Nanobody variants against a DUF3572 domain protein

The starting design is a nanobody modelled against a mostly helical face of a DUF3572 domain-containing protein from Hyphomicrobiales, with all three CDR loops in contact.

Target sequence: MQSDRAESIGISALLFLAGDPQRLGRFLTLTGVGPQELRAEARSPHMLAAVLEHLLHDESLLLVFCASDGLPPEDIAPAQRLLAEMAGEIGDPEISA

Starting nanobody: QVQLVESGGGLVQAGGSLRLSCAASGFTEDILFTYWYRQAPGKEREWVAAILVGSGGTRYADSVKGRFTISRDNAKNTVYLQMNSLKPEDTAVYYCNVLSAVSSDALGSYWGQGTQVTVSA

A model of the two together, with the target as the first chain:
């Protein structure tokens, strides 16, 4: 999975959630992200990884997103993993605890 | 007073181009997202394009990818939809939708009145 594709998937997922105020609101509530923080960090690997993680925990919503965007559902977990790695949350070889 | 004013619709031949505008005024809170939707007669409203304000991320429906481009002029608080290679299937009323931060933990959703686009064969 290339980083450009993972970023593209993450941005599409965020815009998908934001198209439905109830879905976006639930994401913000569950993650603790505020609207101003979302605006400031919407393209950050950390934020995009959080969006994809949210979808991965709601299979019915995940399938709706993938169908609406023409994406294979099996691509979402690899994209989330790469974005989290880019954010330094997992698999970073230079992580000191 | 919050206002969204769509403009730029009209009648155009297939293969032609139009640029729609959505001018936002009276917003005191941050605008986060702007969407374009369309509704053809007898059909459900469908999403067309979206833009994330600030960093400029975009998303498009498959039916318009490569033909439509969404963009934003931050100084004018205006979002555009450039529609190229128009097809009769693109005939619809086009609506803009703005999602803004109303407070630190609340969002507001606002709609324009729509602008008619008609594409003749």
């Amino acid at each position: 999975m290339q980083s450009d594709r993972a970023e593209s998937i993450g941005i599409s997922a965020l815009l998908f959630l934001a198209g439905d105020p109830q879905r976006l609101g639930r994401f913000l509530t569950l993650t603790g992200v505020g609207p101003q923080e979302l605006r400031a960090e919407a393209r950050s690997p950390h934020m995009l990884a959080a969006v994809l993680e949210h979808l991965l925990h709601d299979e019915s919503l995940l399938l709706v997103f993938c169908a609406s965007d023409g994406l294979p559902p099996e691509d979402i977990a690899p994209a989330q993993r790469l974005l989290a790695e880019m954010a330094g949350e997992i698999g970073d070889p230079e992580i000191s605890a | 007073q919050v206002q969204l004013v769509e403009s730029g619709g009209g009648l155009v031949q297939a293969g032609g181009s139009l640029r729609l505008s959505c001018a936002a005024s009276g917003f005191t809170e941050d605008i986060l997202f702007t969407y374009w939707y369309r509704q053809a007669p007898g059909k459900e409203r469908e999403w067309v394009a979206a833009i994330l304000v600030g960093s400029g991320g975009t998303r498009y429906a498959d039916s318009v990818k490569g033909r439509f481009t969404i963009s934003r002029d931050n100084a004018k608080n205006t979002v555009y939809l450039q529609m190229n290679s128009l097809k009769p299937e693109d005939t619809a009323v086009y609506y803009c939708n703005v999602l803004s931060a109303v407070s630190s933990d609340a969002l507001g959703s606002y709609w324009g009145q729509g602008t008619q686009v008609t594409v003749s064969a």

Residues are numbered sequentially along each chain, not by an antibody scheme. In CDR1, F33 lies on a hydrophobic patch formed by the target's L14, L15, A18 and L38, with the binder's L32 and Y35 making contacts nearby. CDR2 reaches target residues that include A42, R43 and D69, while CDR3 covers the target's L24 and P35. Every structure and outcome here comes from computation, and no affinity has been measured. Each variant mutates the working design, meaning the best nanobody so far.

1. What does S55Q do in CDR2, where the serine rests against the target's R43 and hydrogen-bonds to it through its own backbone? Prediction: Affinity is expected to stay about the same, so the starting design is kept. Glutamine makes the same contacts, probably because a backbone bond asks little of the side chain.

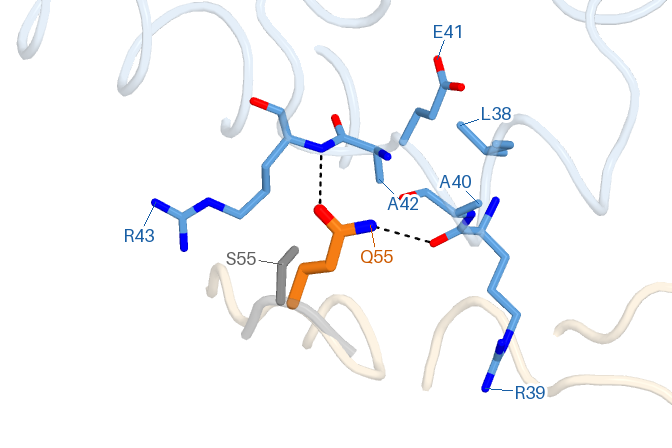
S55Q beside target residues L38 to R43, with the old side chain in gray, the new one in orange and the target in blue. The close-ups each come from a single predicted structure, whose polar contacts are dashed; some don't hold up in repeat predictions, and the text doesn't count them.

2. F33 sits on the target's L14, L15, A18 and L38, while I51 in CDR2 only grazes L15. What follows from F33L+I51S? Prediction: The pair is expected to reduce affinity sharply and is dropped. The variant cannot be placed reliably on the target. Leucine may fill the patch less well than the ring, or serine may weaken the support beneath CDR2, but the two effects cannot be separated.

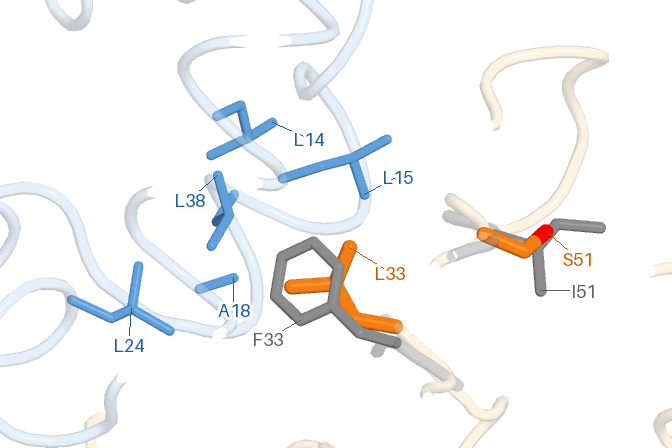
F33L+I51S with the target's L14, L15, A18, L24 and L38.

3. How does F33E+Y35T fare, replacing both that phenylalanine and a tyrosine that hydrogen-bonds to the target backbone at L15, A18 and G19? Prediction: Reduced affinity is expected, and the working design stands. No dependable binding arrangement emerges. A carboxylate on a hydrophobic patch is a plausible cause, though the shorter reach of threonine may also matter.

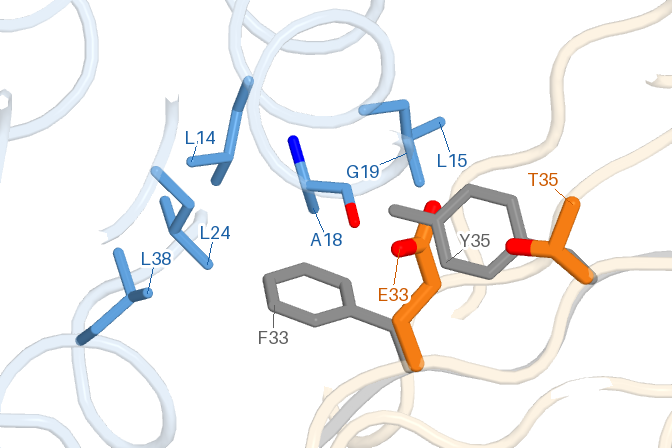
F33E+Y35T with target residues including L15, A18, G19 and L38.

4. L52 in CDR2 leans on the target's A42. What happens with L52I? Prediction: This mutation is expected to enhance affinity, and it enters the working design. I52 keeps the A42 contact and also meets the target's L15. Moving the branch closer to the backbone seems to give a better fit with no loss of hydrophobic character.

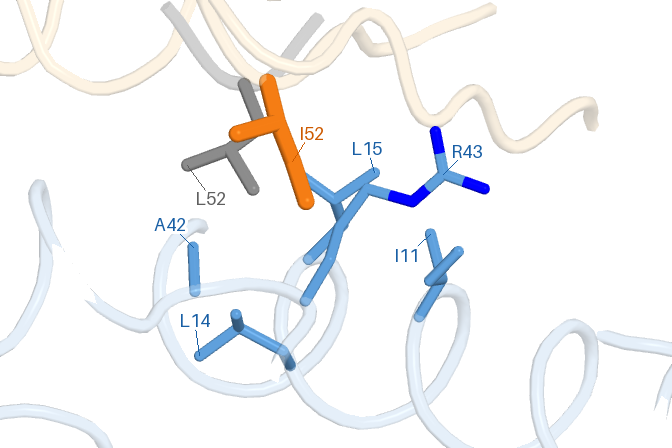
L52I among the target's I11, L14, L15, A42 and R43.

5. In CDR3, A106 brushes the target's P35, and L107 lies against its L24 and P35. What is the effect of A106L+L107D? Prediction: A large reduction in affinity is expected, so neither mutation is kept. The model finds no trustworthy placement. Aspartate is probably costly to bury against nonpolar residues, although the added bulk at binder position 106 could contribute.

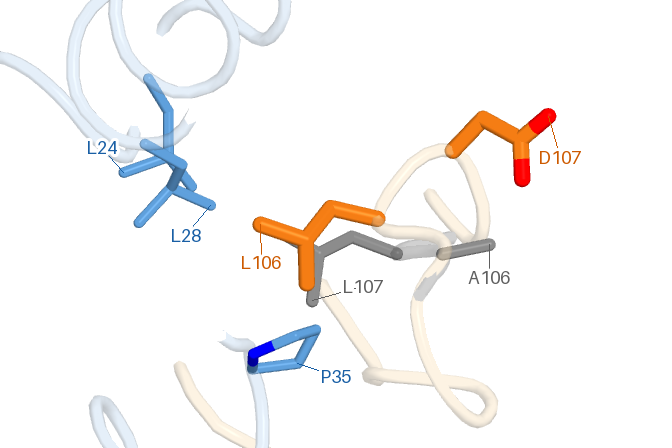
A106L+L107D with the target's L24, L28 and P35.

6. R59 in CDR2 runs along the target's S12, L15 and F16, hydrogen-bonds to S68 and the S12 backbone, and forms a salt bridge with D69. What does R59Q do? Prediction: It is expected to reduce affinity greatly, and arginine stays. Q59 instead touches the target's I11 and L15 and bonds to S12 and the S8 backbone. Elsewhere, the binder's Y37 loses a bond to the target's G19 backbone, and I52 parts from the target's L15. Glutamine likely lacks the length and charge needed to engage D69.

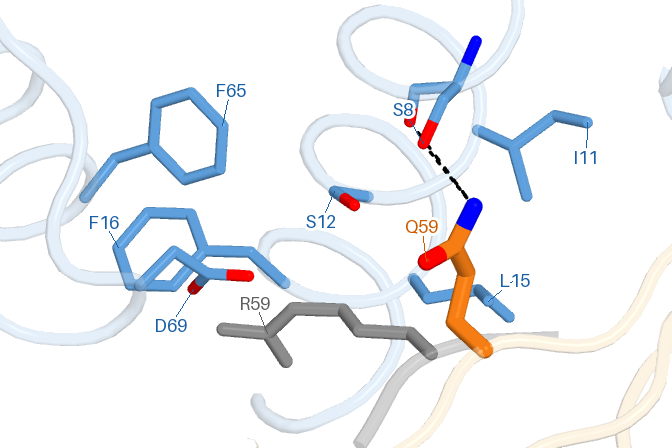
R59Q with target residues including S8, I11, S12, L15 and D69.

7. What about D30G in CDR1, where the aspartate lies against the target's R39 and forms a salt bridge with it? Prediction: Enhanced affinity is expected, and D30G is carried forward. G30 hardly reaches R39, but the binder's E29 gains a backbone hydrogen bond to the target's Q36, and the binder's L32 now meets the target's L38. Glycine may let the loop settle in a way that outweighs the lost salt bridge.

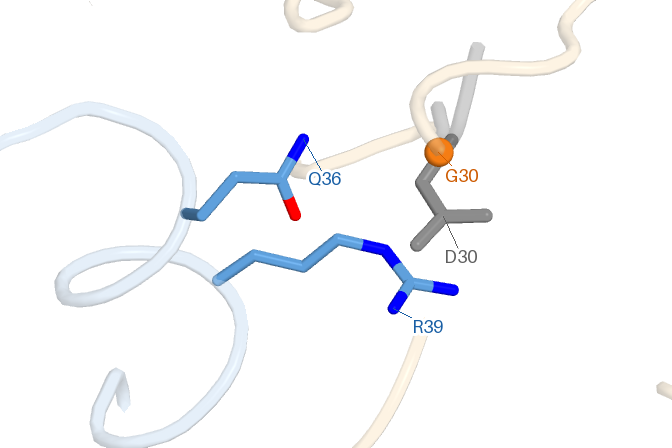
D30G beside the target's Q36 and R39.

8. L32 in CDR1 now rests on the target's L38 and R39. How does L32R fare? Prediction: Affinity is expected to fall steeply, and the mutation is discarded. With no reliable placement, the new contacts are unknown. Arginine would presumably put a positive charge beside R39 while giving up a hydrophobic match with L38.

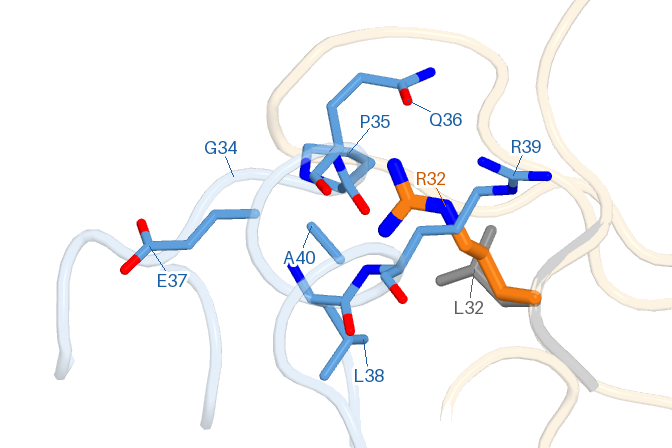
L32R laid onto the earlier design's pose, with target residues G34 to A40.

9. With L32 on the target's L38 and R39, and S55 against its R43, what comes of L32I+S55Q? Prediction: Together they are expected to enhance affinity, and both join the working design. I32 keeps the leucine's partners. Q55 holds on to R43 and adds hydrogen bonds to the target backbone at R39 and A40, while the binder's G56 gains a backbone bond to R43. These bonds may explain the gain, but S55Q alone is neutral in the starting design, so neither mutation can take sole credit.

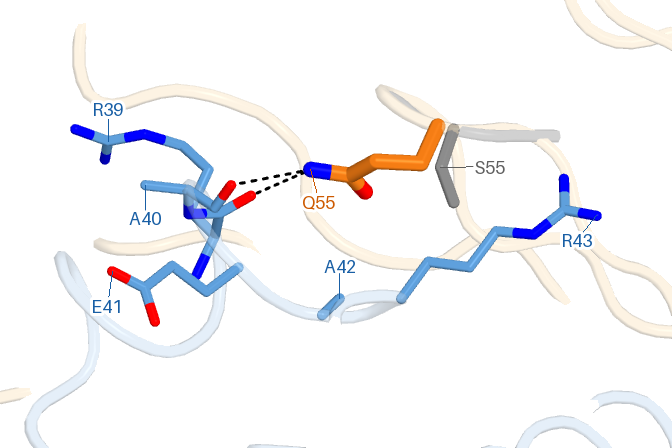
S55Q with target residues R39 to R43.

10. A50 in CDR2 sits against the target's L15. What does A50L change? Prediction: The mutation is expected to reduce affinity markedly, so alanine is retained. L50 meets the target's A18 instead. The binder's F33 leaves the target's L14 and L15 and picks up L24, Y35 trades its bond to the target's L15 backbone for one to A18, and I32 gains the target's P35. The larger side chain appears to push the interface out of register.

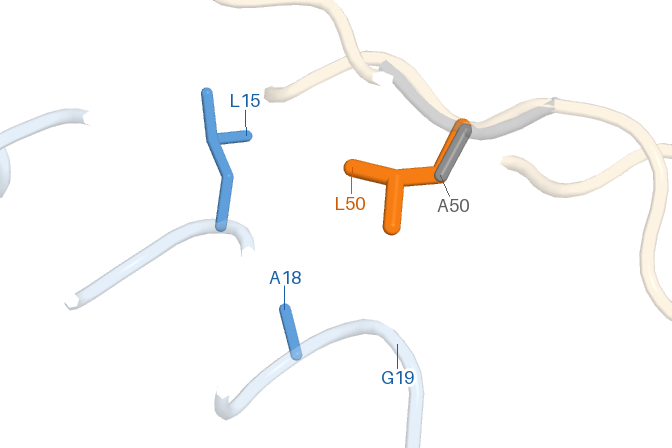
A50L with the target's L15, A18 and G19, the old binder laid onto the new pose.

11. Y35 covers the target's L15, A18 and G19 and bonds to the backbone of L15 and G19, while S103 in CDR3 skims the target's P35. What results from Y35W+S103K? Prediction: Little change in affinity is expected, and the working design is unaltered. W35 lies on A18 and G19 without the hydrogen bonds, and K103 finds no lasting partner. The binder's G56 loses its bond to the target's R43, and L107 lifts off the target's L24. The contacts do not explain why these losses cost so little.

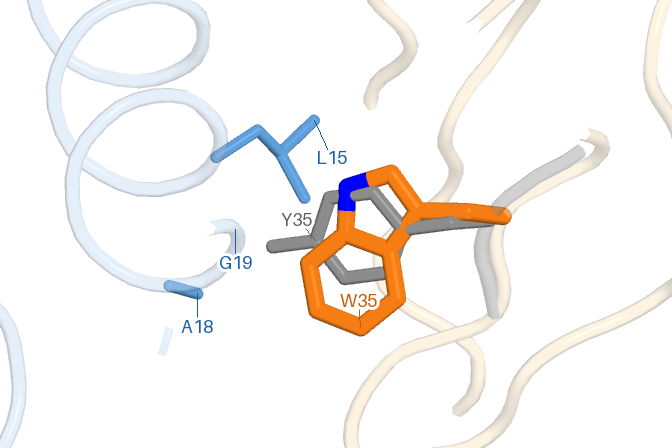
Y35W over the target's L15, A18 and G19.

12. What of Y35F+R59L, which alters that same tyrosine and the arginine bonded to the target's S68 and D69? Prediction: A severe reduction in affinity is expected, and the pair is set aside. F35 touches the target's A18 and G19 without hydrogen bonds, and L59 keeps only S12 and L15. The binder's I32 gains the target's P35, while G56 loses its bond to the target's R43. Given variants 6 and 11, losing the arginine is the likelier cause, though this variant does not isolate it.

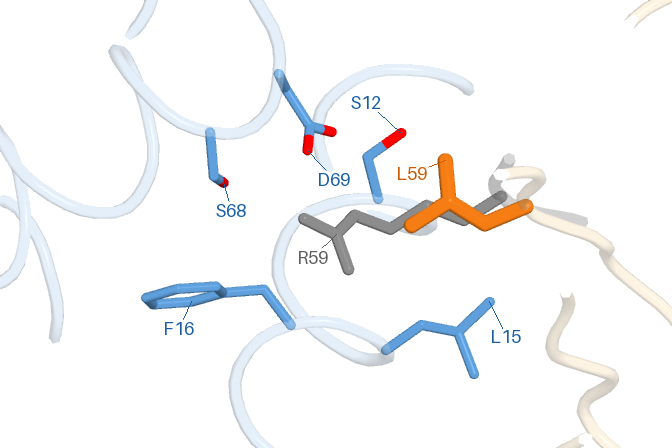
R59L with the target's S12, L15, F16, S68 and D69.

13. Q55 hydrogen-bonds to the target's R39, A40 and R43, whereas D105 in CDR3 scarcely reaches its P35. How does Q55S+D105Y turn out? Prediction: The combination is expected to reduce affinity and is not adopted. S55 retains only R43, the binder's G56 loses its bond to that residue, and Y105 remains peripheral. This suggests that glutamine is useful in this background, although a cost from D105Y cannot be excluded.

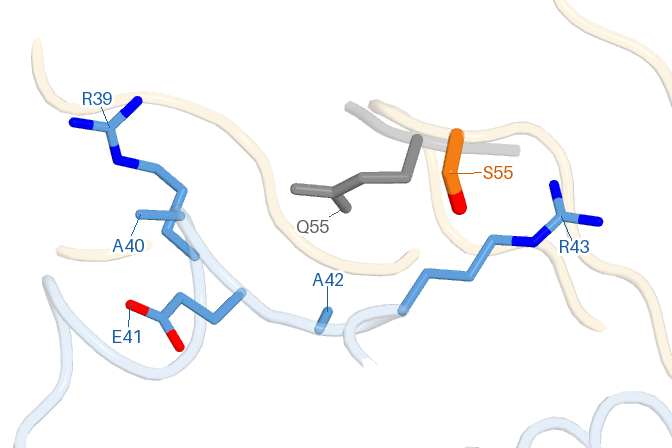
Q55S alongside target residues R39 to R43.

14. S104 in CDR3 makes only glancing contact with the target's P35. What does S104Y do? Prediction: Affinity is expected to be essentially unchanged, and serine stays. Y104 just brushes the target's P35 and Q36, so the ring probably buries too little surface to matter.

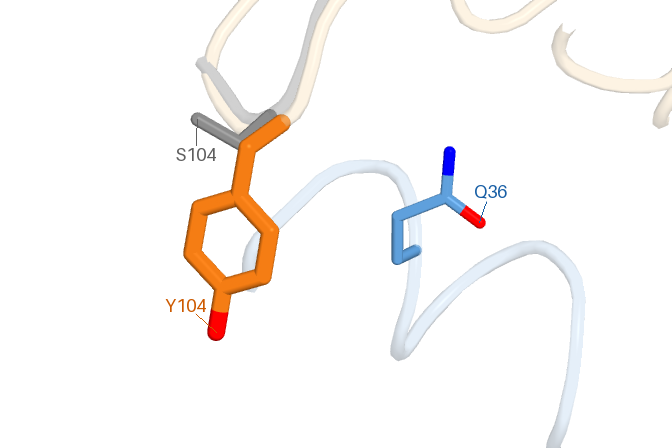
S104Y near the target's Q36.

15. G57 in CDR2 lightly touches the target's I11, L15 and R43, and L99 in CDR3 grazes its A18 and L24. What follows from G57N+L99I? Prediction: Lower affinity is expected, so neither is carried forward. N57 settles against I11 and I99 stays marginal, but the binder's Q55 and G56 both lose their backbone bonds to R43. Glycine may permit the turn that lines up those bonds, though the mutations are not tested separately.

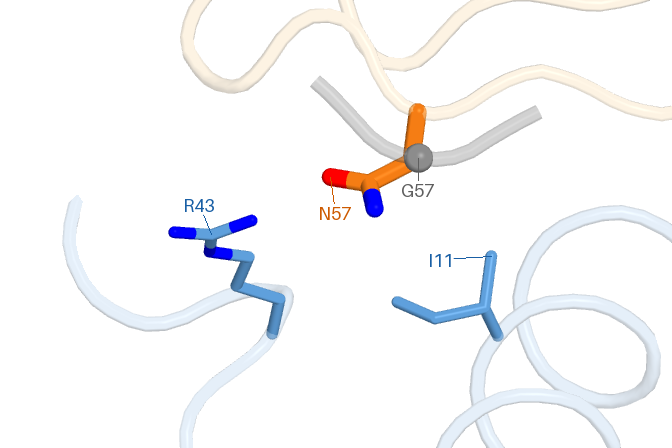
G57N with the target's I11 and R43.

16. How does A50E fare, replacing the alanine that abuts the target's L15? Prediction: It is expected to reduce affinity strongly, and alanine remains. E50 still touches L15, but the binder's Y35 swaps its bonds to the target backbone at L15 and G19 for one at A18, and Q55 loses its bond to the target's R39. Since leucine also fares poorly here, size is the likely shared problem, perhaps compounded by burying a charge.

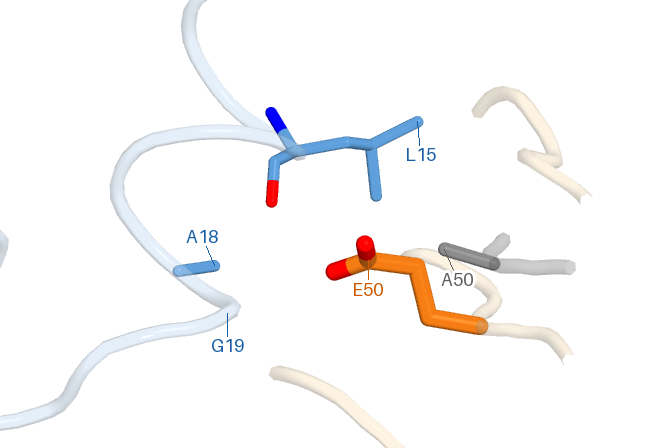
A50E beside the target's L15, A18 and G19.

17. L107 nestles among the target's L24, L28 and P35. What happens with L107Y? Prediction: A reduction in affinity is expected, and leucine is kept. Y107 retains L28 and P35 and bonds to the target backbone at V33 and G34, but leaves L24. The binder's Y35 also gains a bond to the target's A18 backbone. The added polar contacts apparently do not make up for leucine's hydrophobic fit.

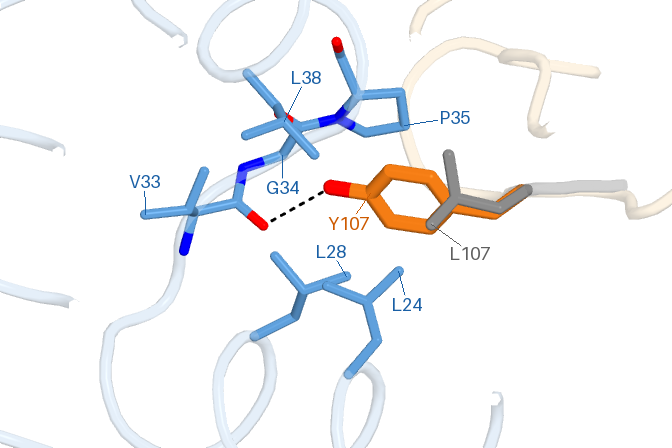
L107Y with the target's L24, L28, V33, G34, P35 and L38.

The best design overall is variant 9, which carries D30G+L32I+L52I+S55Q. Its interface is modelled with confidence, and the mutations together are expected to enhance affinity greatly over the start.

Final nanobody: QVQLVESGGGLVQAGGSLRLSCAASGFTEGIIFTYWYRQAPGKEREWVAAIIVGQGGTRYADSVKGRFTISRDNAKNTVYLQMNSLKPEDTAVYYCNVLSAVSSDALGSYWGQGTQVTVSA

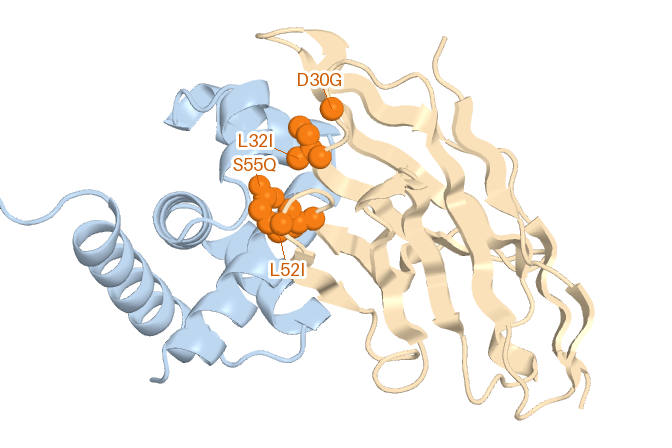
The whole final complex, with the target in pale blue, the binder in pale orange and the side chains that differ from the start as orange spheres.

The predictions favor a binder that covers the hydrophobic face around the target's L15 with closely fitting side chains. That means F33 on the central patch, a small A50 and a branched I52 against L15, an aliphatic residue at binder position 32 against the target's L38, and L107 among the target's L24, L28 and P35. An aromatic ring seems to suit binder position 35, where tyrosine bonds to the target backbone and tryptophan appears tolerated.

Around this core, the predictions favor the long, positive R59 reaching the target's S68 and D69, Q55 bonding to the target backbone at R39 and A40, and glycine at binder position 30 and possibly 57. Binder positions 103 and 104 seem to matter little. The predictions disfavor bulk at position 50, replacing R59, tyrosine at 107, and variants that put charge at the binder's hydrophobic positions 32, 33 or 107.